# A nanobody against a bacterial SCP2 domain-containing protein

The target, a bacterial SCP2 domain-containing protein: MATFNDLKSGLETAFVPEGAEGVEATIQINIEDLTNFYVDINDGNLTVEEGEHADPGLTLTFDSQETMEKVFSGDQQAAMGAFMQGKVKFSGDMGLGQKLGSVFKAPE

The starting nanobody (VHH): QLQLVESGGGLVQAGGSLRLSCTASGSALLMGWFRQGPGKEREFVAVIVVSDGSTYYVDSVKGRFTISRDNAKNTLYLQMNSLKSEDTAVYYCAAVIDDPDNTRYWGKGTRVTVSS

Folding the sequences together gives this model.
């Protein structure tokens, strides 16, 4: 039952500015039946806004918050498994998605 | 629309090796292998990202299985070494294409039986 504000706070807490140095990316994140928002990363700075970005470099659509959390945990096996199972869809630059593991720290 | 044809399954003694092949009729973003053992749900085994060759494996096969792809032949391989009885399963080739829905396609499967 997370709200957008809960997800935003979680991402802000997990953000690793040092892992985002030199990274410039806008990633649209859609979670079915919950919320759509986008993340803008600009050289160590994070912005998270609810809604749709006009021109993201990557769009990720998750079937659930649970799937998003698995993908953002940095567990590459779980992330690729979710992709192959159709629990996450992507459009755009897949290389940007692979950088998420360095930009956000794993929970716990 | 995308056709996947697997081959290479068979009976092998524990500790042995097999190489599975999967020929695809078209382009994919991701290609990979799943398996379904007796009385179990289908599980992820390995995947290769077609664009850059990155590979990912389930922990139980790391160091024993190698996924690879021949771009010119549009053929996916799974080299399975040091096989164990728990590797006994029907192995399915799978592919995800670059369409708006990221449509997934499955092969019919090839059976691998590992005897002790």
């Amino acid at each position: 039952m997370a709200t957008f504000n809960d997800l935003k706070s979680g991402l802000e807490t997990a953000f690793v500015p040092e892992g985002a140095e030199g990274v410039e990316a806008t990633i649209q994140i859609n979670i079915e039946d919950l919320t759509n928002f986008y993340v803008d990363i600009n050289d160590g700075n994070l912005t998270v806004e609810e809604g749709e970005h006009a021109d993201p470099g990557l769009t990720l659509t998750f079937d659930s918050q649970e799937t998003m959390e698995k993908v953002f945990s940095g567990d590459q096996q779980a992330a690729m498994g979710a992709f192959m199972q159709g629990k996450v869809k992507f459009s755009g630059d897949m290389g940007l998605g692979q950088k998420l593991g360095s930009v956000f720290k794993a929970p716990e | 629309q995308l056709q996947l044809v697997e081959s290479g399954g068979g009976l092998v003694q524990a500790g042995g090796s097999l190489r599975l092949s999967c020929t695809a009729s078209g382009s994919a973003l991701l290609m990979g292998w799943f398996r379904q053992g007796p009385g179990k749900e289908r599980e992820f085994v390995a995947v290769i990202v077609v664009s850059d060759g990155s590979t990912y494996y389930v922990d139980s096969v790391k160091g024993r299985f190698t996924i690879s792809r021949d771009n010119a032949k549009n053929t996916l391989y799974l080299q399975m070494n040091s096989l164990k009885s728990e590797d006994t399963a029907v192995y399915y080739c799978a592919a995800v294409i670059d369409d708006p829905d990221n449509t997934r396609y499955w092969g019919k499967g090839t059976r691998v039986t590992v005897s002790s």

The site on the target combined helices, a strand and short loops. The helices presented hydrophobic Met80, Phe83, Met84 and Met94 alongside polar Gln76, Gln77 and Gln98. The strand ran from Val88 through Lys89 and Phe90 to Ser91, leading into a loop at Gly92 and Asp93.

All structures and effects described here were predicted by computation, and none was tested in the laboratory. Each variant was made from, and compared with, the best design so far, called the template. Residues are numbered sequentially along each chain, not by an antibody scheme.

## CDR3, CDR1 and the target's strand

The binder mutation Asn102Trp lowered predicted affinity. In the template, this CDR3 asparagine lay against target Lys89 and formed a hydrogen bond to the backbone of target Phe90. The variant could not be placed reliably, so its contacts were unknown, but a bulky indole was probably a poor substitute for a small amide so close to the strand.

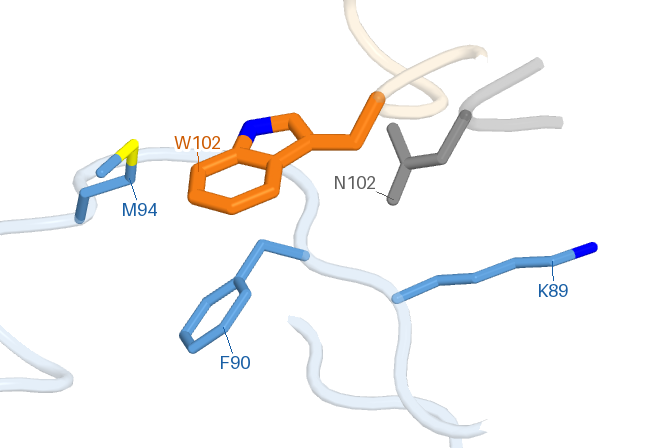
Asn102Trp beside target Lys89, Phe90 and Met94, with the old side chain in gray, the new one in orange and target residues in blue. Dashes in these pictures mark polar contacts in a single prediction; the text follows the consensus of the predictions, so the two can differ.

Thr103Ser, one position along, left predicted affinity about the same. Neither side chain made steady contact with the target, which may explain why the methyl group was dispensable. Some contacts rearranged elsewhere, mostly around target Gln77, and the template was kept.

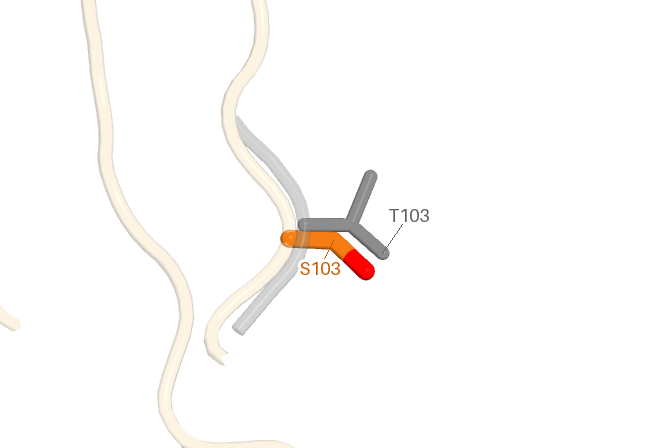
Thr103Ser, with no target residue near enough to be drawn.

The CDR1 variant Leu29Ala was predicted to bind about as tightly as the template and was not adopted. Alanine still reached target Phe90, as leucine had, while binder Leu30 and Asn102 gained contact with that residue. These neighbours may have made up for the shorter side chain.

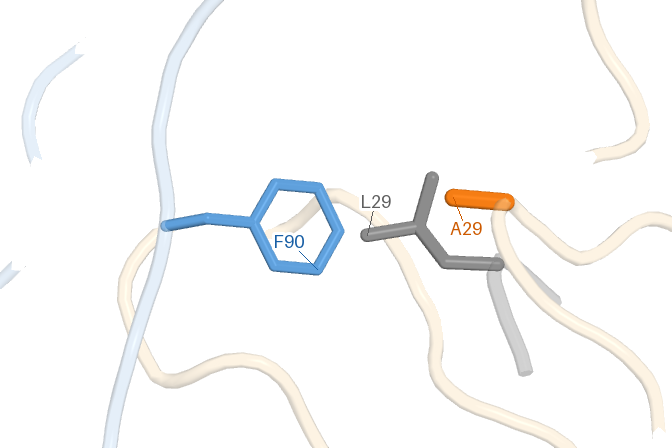
Leu29Ala beside target Phe90.

Combining Gly53Asp in CDR2 with Val96Ile and Ile97Val in CDR3 made no appreciable difference to predicted affinity. Val96 had touched target Met84, and the longer isoleucine reached target Phe83 as well. Positions 53 and 97 had no steady partner before or after. The wider hydrophobic contact brought no net benefit in this combination, and the template stood.

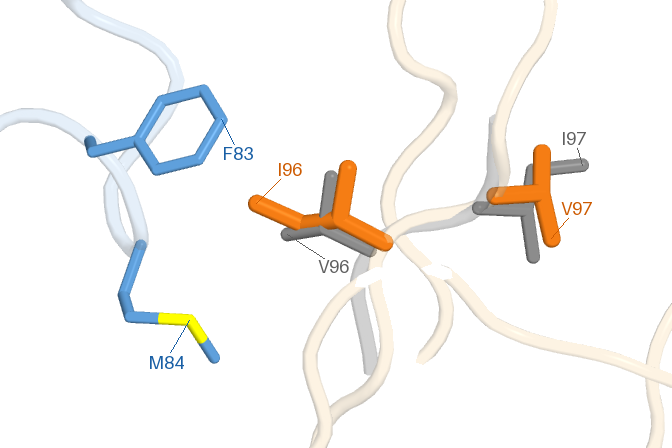
Val96Ile and Ile97Val with target Phe83 and Met84.

With Asp101Glu, Asn102Asp and Arg104Gln together, predicted affinity fell. Binder Arg104 had stretched along target Met84, Gln85 and Gly86, hydrogen bonding to the Gln85 backbone, whereas Asp101 had only grazed target Lys89. No dependable pose emerged for the variant. Its loop was more negative and poorer in hydrogen-bond donors, which may have suited the target backbone less well, but no single mutation could be blamed.

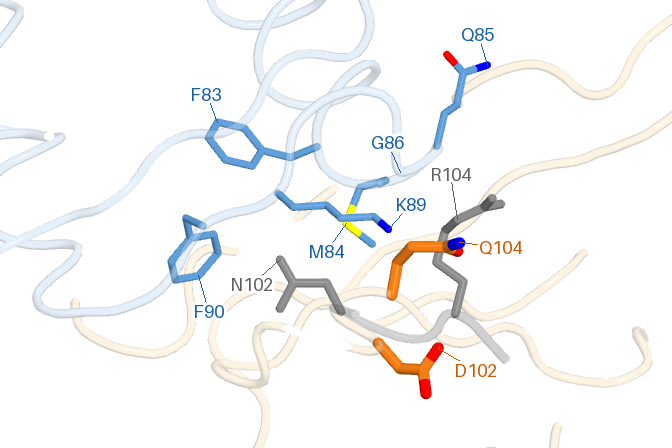
Arg104Gln and Asn102Asp with target Phe83 to Gly86, Lys89 and Phe90.

A different set at the same positions, Asp101Lys, Asn102Ser and Arg104Lys, was predicted to bind far more weakly. It replaced both residues that had bonded to the target backbone, at Phe90 and Gln85, and put a positive charge near target Lys89. Charge repulsion and the short reach of serine were plausible causes, although the pose was too uncertain to confirm either.

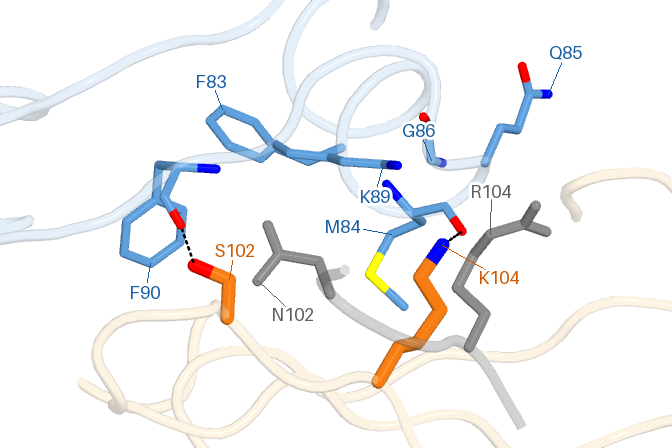
Arg104Lys and Asn102Ser with target Phe83 to Gly86, Lys89 and Phe90.

Asn102Leu alone reduced predicted affinity, and the starting design remained the template. Leucine is close to asparagine in size, but its side chain cannot form hydrogen bonds. Although this variant also lacked a reliable pose, the result suggested that polarity mattered beside the backbone of target Phe90.

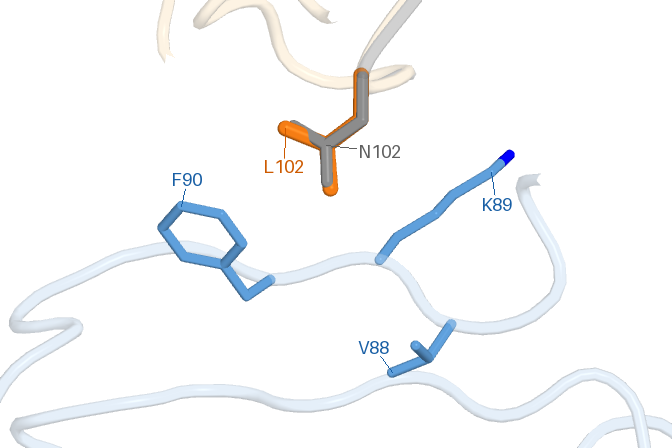
Asn102Leu laid onto the earlier design's pose, with target Val88, Lys89 and Phe90.

## CDR2 and the helix bearing Gln98

Predicted affinity rose with Asp52Asn in CDR2, and this variant became the template. The aspartate had merely brushed target Gln98, whereas asparagine formed a hydrogen bond with it. An amide can both donate and accept such bonds, which probably helped in this pose. Elsewhere, binder Leu30 gained contact with target Met80, while Phe44 and Val58 drew away from target Gln77, and Val49 from target Met94.

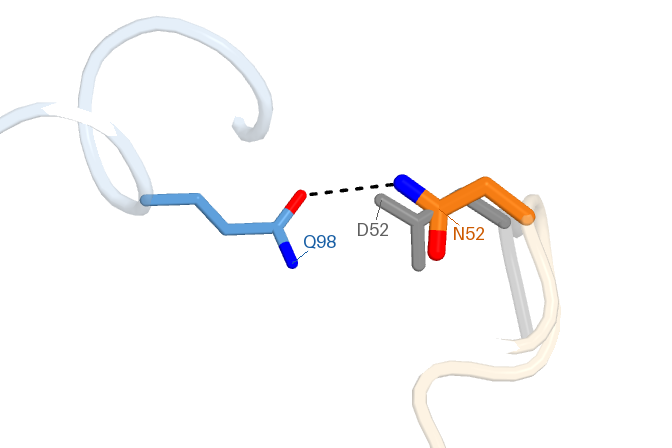
Asp52Asn beside target Gln98.

A variant joining the reversal Asn52Asp to Val96Ile and Ile97Val was predicted to bind more weakly. Target Gln98 lost its hydrogen bonds to binder residue 52, Ser54 and Tyr56. Ile96 again reached target Phe83 and Met84, and Val97 had no steady contact. The loss of the small polar network was the likeliest explanation.

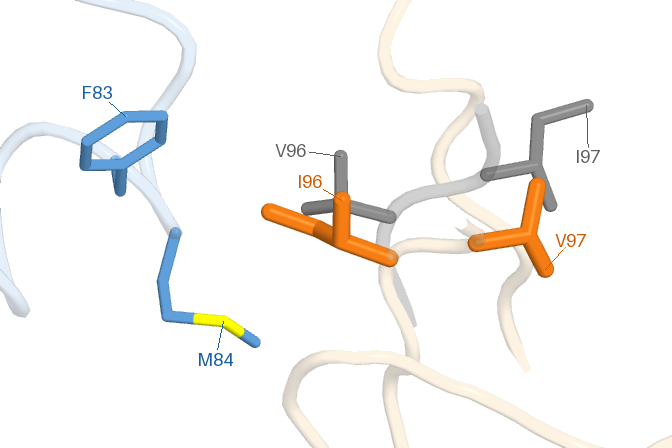
Val96Ile and Ile97Val near target Phe83 and Met84.

Val49Ile, Asn52Asp and Val96Ile together also lowered predicted affinity, so the template kept Asn52. Ile49 settled against target Met94 and Gln98, which valine had scarcely reached, and Ile96 added target Phe83. However, residue 52 lost its hydrogen bond to target Gln98, and binder Leu30 left target Met80. The extra packing apparently did not offset these losses.

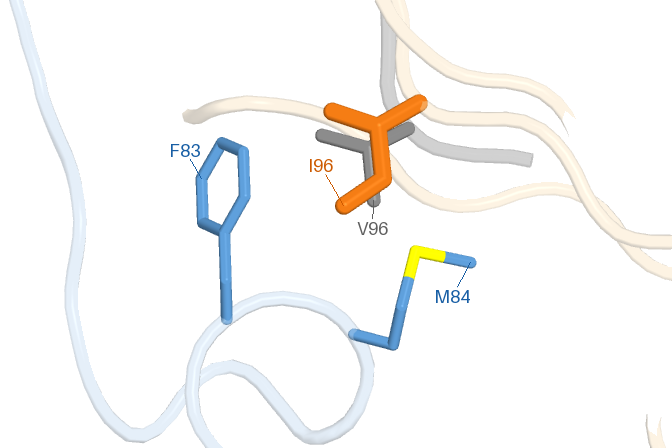
Val96Ile with target Phe83 and Met84.

## Across the face from Gln76 to Met94

Leu29Ala, Tyr56Arg and Arg104Lys, spread across the binding surface, raised predicted affinity, and all three were carried forward. The nanobody shifted on the target. Where Arg104 had bonded to the backbone of target Gln85, Lys104 bonded to that of Phe83 and lay against Met84. Ala29 kept target Phe90 but gave up Met94. Tyr56 had rested on target Gln76 and Met80 and bonded to Gln98, whereas Arg56 only skimmed the two glutamines.

In the new pose, binder Leu30 exchanged target Met80 and Met84 for Phe90. Framework Phe44 gained contact with target Gln76 and a hydrogen bond from its own backbone to target Gln77. The benefit may have come from this overall reseating, and it could not be assigned to one mutation.

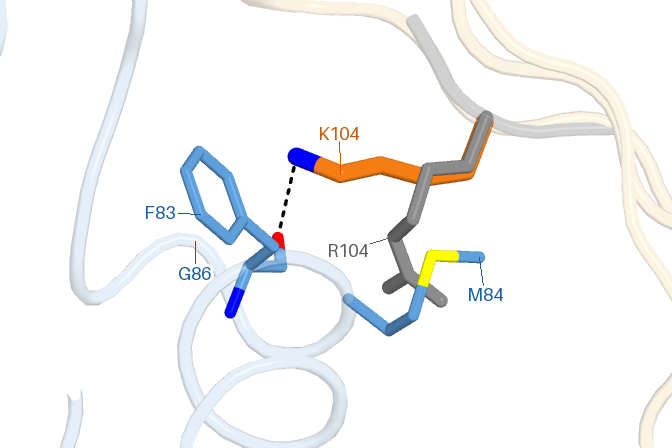
Arg104Lys with target Phe83, Met84 and Gly86, the old binder laid onto the new pose.

On this template, Asn102Asp was predicted to weaken binding and was dropped. Asparagine had touched target Lys89 and Phe90 and bonded to the Phe90 backbone, while aspartate held no steady contact. The pose moved again, undoing the new contacts of binder Phe44. Because the two side chains have nearly the same shape, the likely cause was the missing amide donor or the added charge.

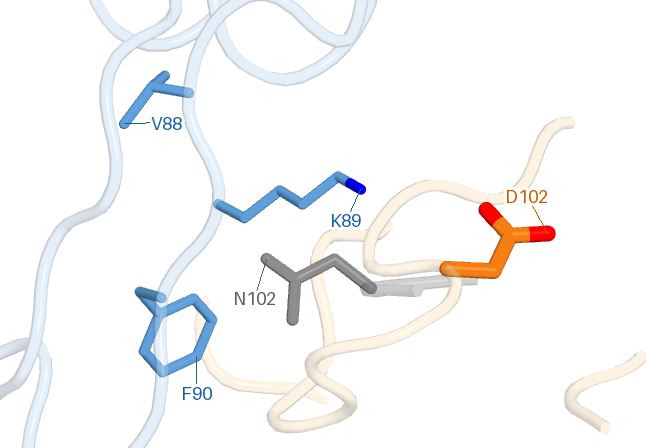
Asn102Asp beside target Val88, Lys89 and Phe90.

The single reversal Asn52Asp was predicted to bind more tightly and became the template. In the shifted pose, Asn52 no longer bonded to target Gln98, and either residue made only glancing contact with target Gly95. The earlier advantage of the amide had presumably gone, but the local contacts did not explain why aspartate was now preferred. Farther off, the backbone of binder Tyr57 gained a hydrogen bond to target Gln76, and Phe44 lost its packing against target Gln77.

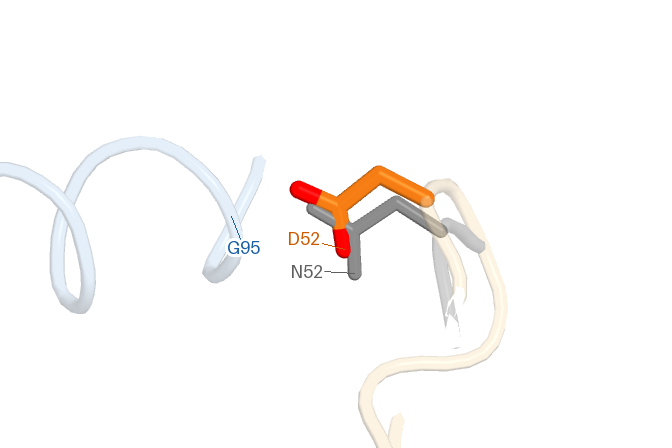
Asn52Asp beside target Gly95.

Predicted affinity fell sharply with Leu30Ile, Val49Asp and Thr55Gln. Leu30 had spanned target Phe83, Phe90 and Met94, but isoleucine, which branches nearer the backbone, kept only Phe90. Val49 had rested on target Met94 and Gln98, whereas aspartate hardly reached Met94 and Gly95. Position 55 lost its faint contact with target Gln98.

Binder Ala29 also left target Phe90, and the hydrogen bonds from binder Ser51 and Asp98 to the target's Gly92–Asp93 loop disappeared. A carboxylate beside methionine and a poorer fit at position 30 could both have contributed. The template was unchanged.

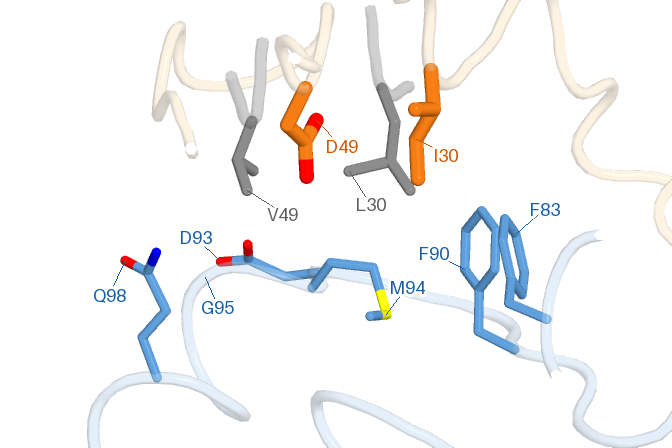
Leu30Ile and Val49Asp with target Phe83, Phe90, Asp93, Met94, Gly95 and Gln98.

## Around Met84 and the Asp93 loop

Restoring arginine through Lys104Arg lowered predicted affinity, so lysine stayed. Arginine still lay against target Met84 but lacked lysine's packing and backbone hydrogen bond at Phe83. Binder Ser51 also lost its bond to target Asp93. With the charge unchanged, the compact ammonium group seemed to fit this pose better than the broad guanidinium.

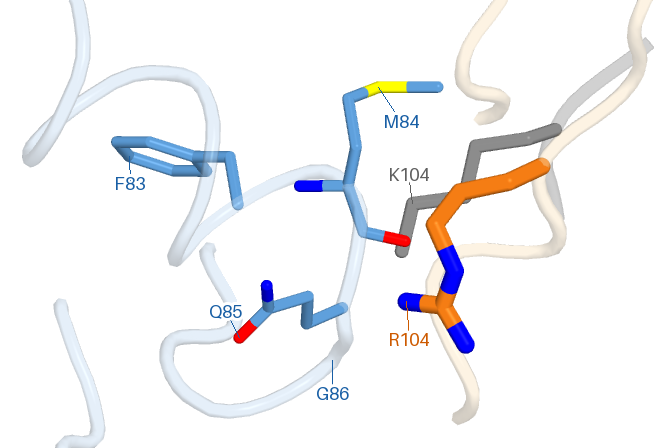
Lys104Arg with target Phe83, Met84, Gln85 and Gly86.

Ser51Arg in CDR2 left predicted affinity essentially level and was not retained. Serine's hydrogen bond to target Asp93 gave way to simple packing of arginine against that residue. Bringing opposite charges together thus offered no evident gain, perhaps because one modest interaction replaced another.

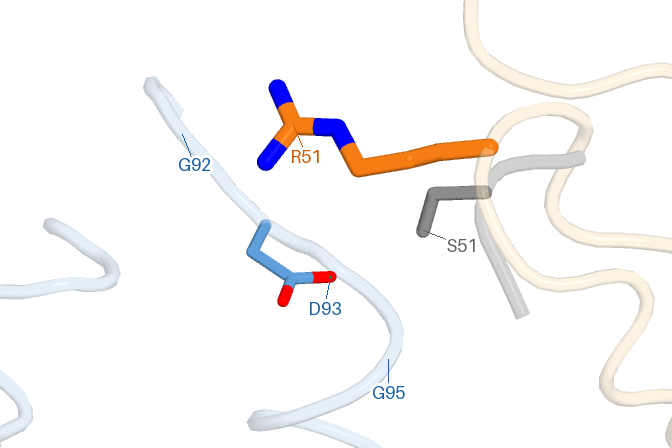
Ser51Arg with target Gly92, Asp93 and Gly95.

The variant carrying Thr55Tyr, Val96Ile and Ile97Val was predicted to bind more tightly and was adopted. Val96 had touched target Phe83 and Phe90, whereas Ile96 bridged Met84 and Phe90. Like their predecessors, Tyr55 only grazed target Gln98 and Val97 target Phe90. Binder Arg56 gained packing against target Gln98, while Tyr57 lost its backbone bond to target Gln76. A better hydrophobic fit at position 96 was plausible, but no variant isolated it, and the same CDR3 pair had appeared in the earlier pose without a net gain.

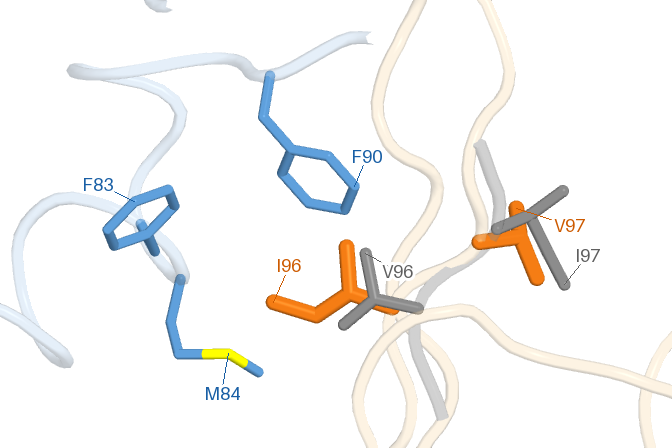
Val96Ile and Ile97Val with target Phe83, Met84 and Phe90.

## The interface as a whole

That variant was the best design overall: QLQLVESGGGLVQAGGSLRLSCTASGSAALMGWFRQGPGKEREFVAVIVVSDGSYRYVDSVKGRFTISRDNAKNTLYLQMNSLKSEDTAVYYCAAIVDDPDNTKYWGKGTRVTVSS

It differed from the start by Leu29Ala, Thr55Tyr, Tyr56Arg, Val96Ile, Ile97Val and Arg104Lys, with position 52 back at aspartate. Its interface was modelled with confidence, and it was predicted to bind far more tightly than the starting nanobody.

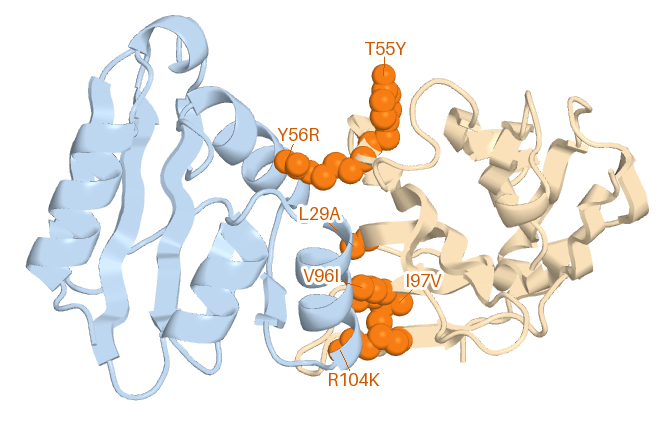
The final complex, with the target in pale blue, the binder in pale orange and side chains that differ from the start as orange spheres.

The predictions favored a nonpolar centre covering the target's methionines and Phe90. Binder Ala29, Leu30 and Ile96 gathered on target Phe90, and Leu30 and Val49 met target Met94. Binder Phe34, Phe44 and Val47 covered target Met80, while Phe34, Ile96 and Trp106 lay against target Met84.

Around that centre, they favored polar residues able to bond to the target's backbone. The best supported were asparagine at binder position 102, facing Phe90, and, in the final pose, lysine at 104, facing Phe83. Binder Asp98, Ser51 and Arg56 added hydrogen bonds to target Gly92, Asp93 and Gln98, respectively.

The predictions disfavored tryptophan, leucine or aspartate at 102, a return to arginine at 104, and the combination that placed aspartate at 49, isoleucine at 30 and glutamine at 55. The preference at 52 depended on the pose: asparagine was favored while it could bond to target Gln98, and aspartate after the nanobody had shifted.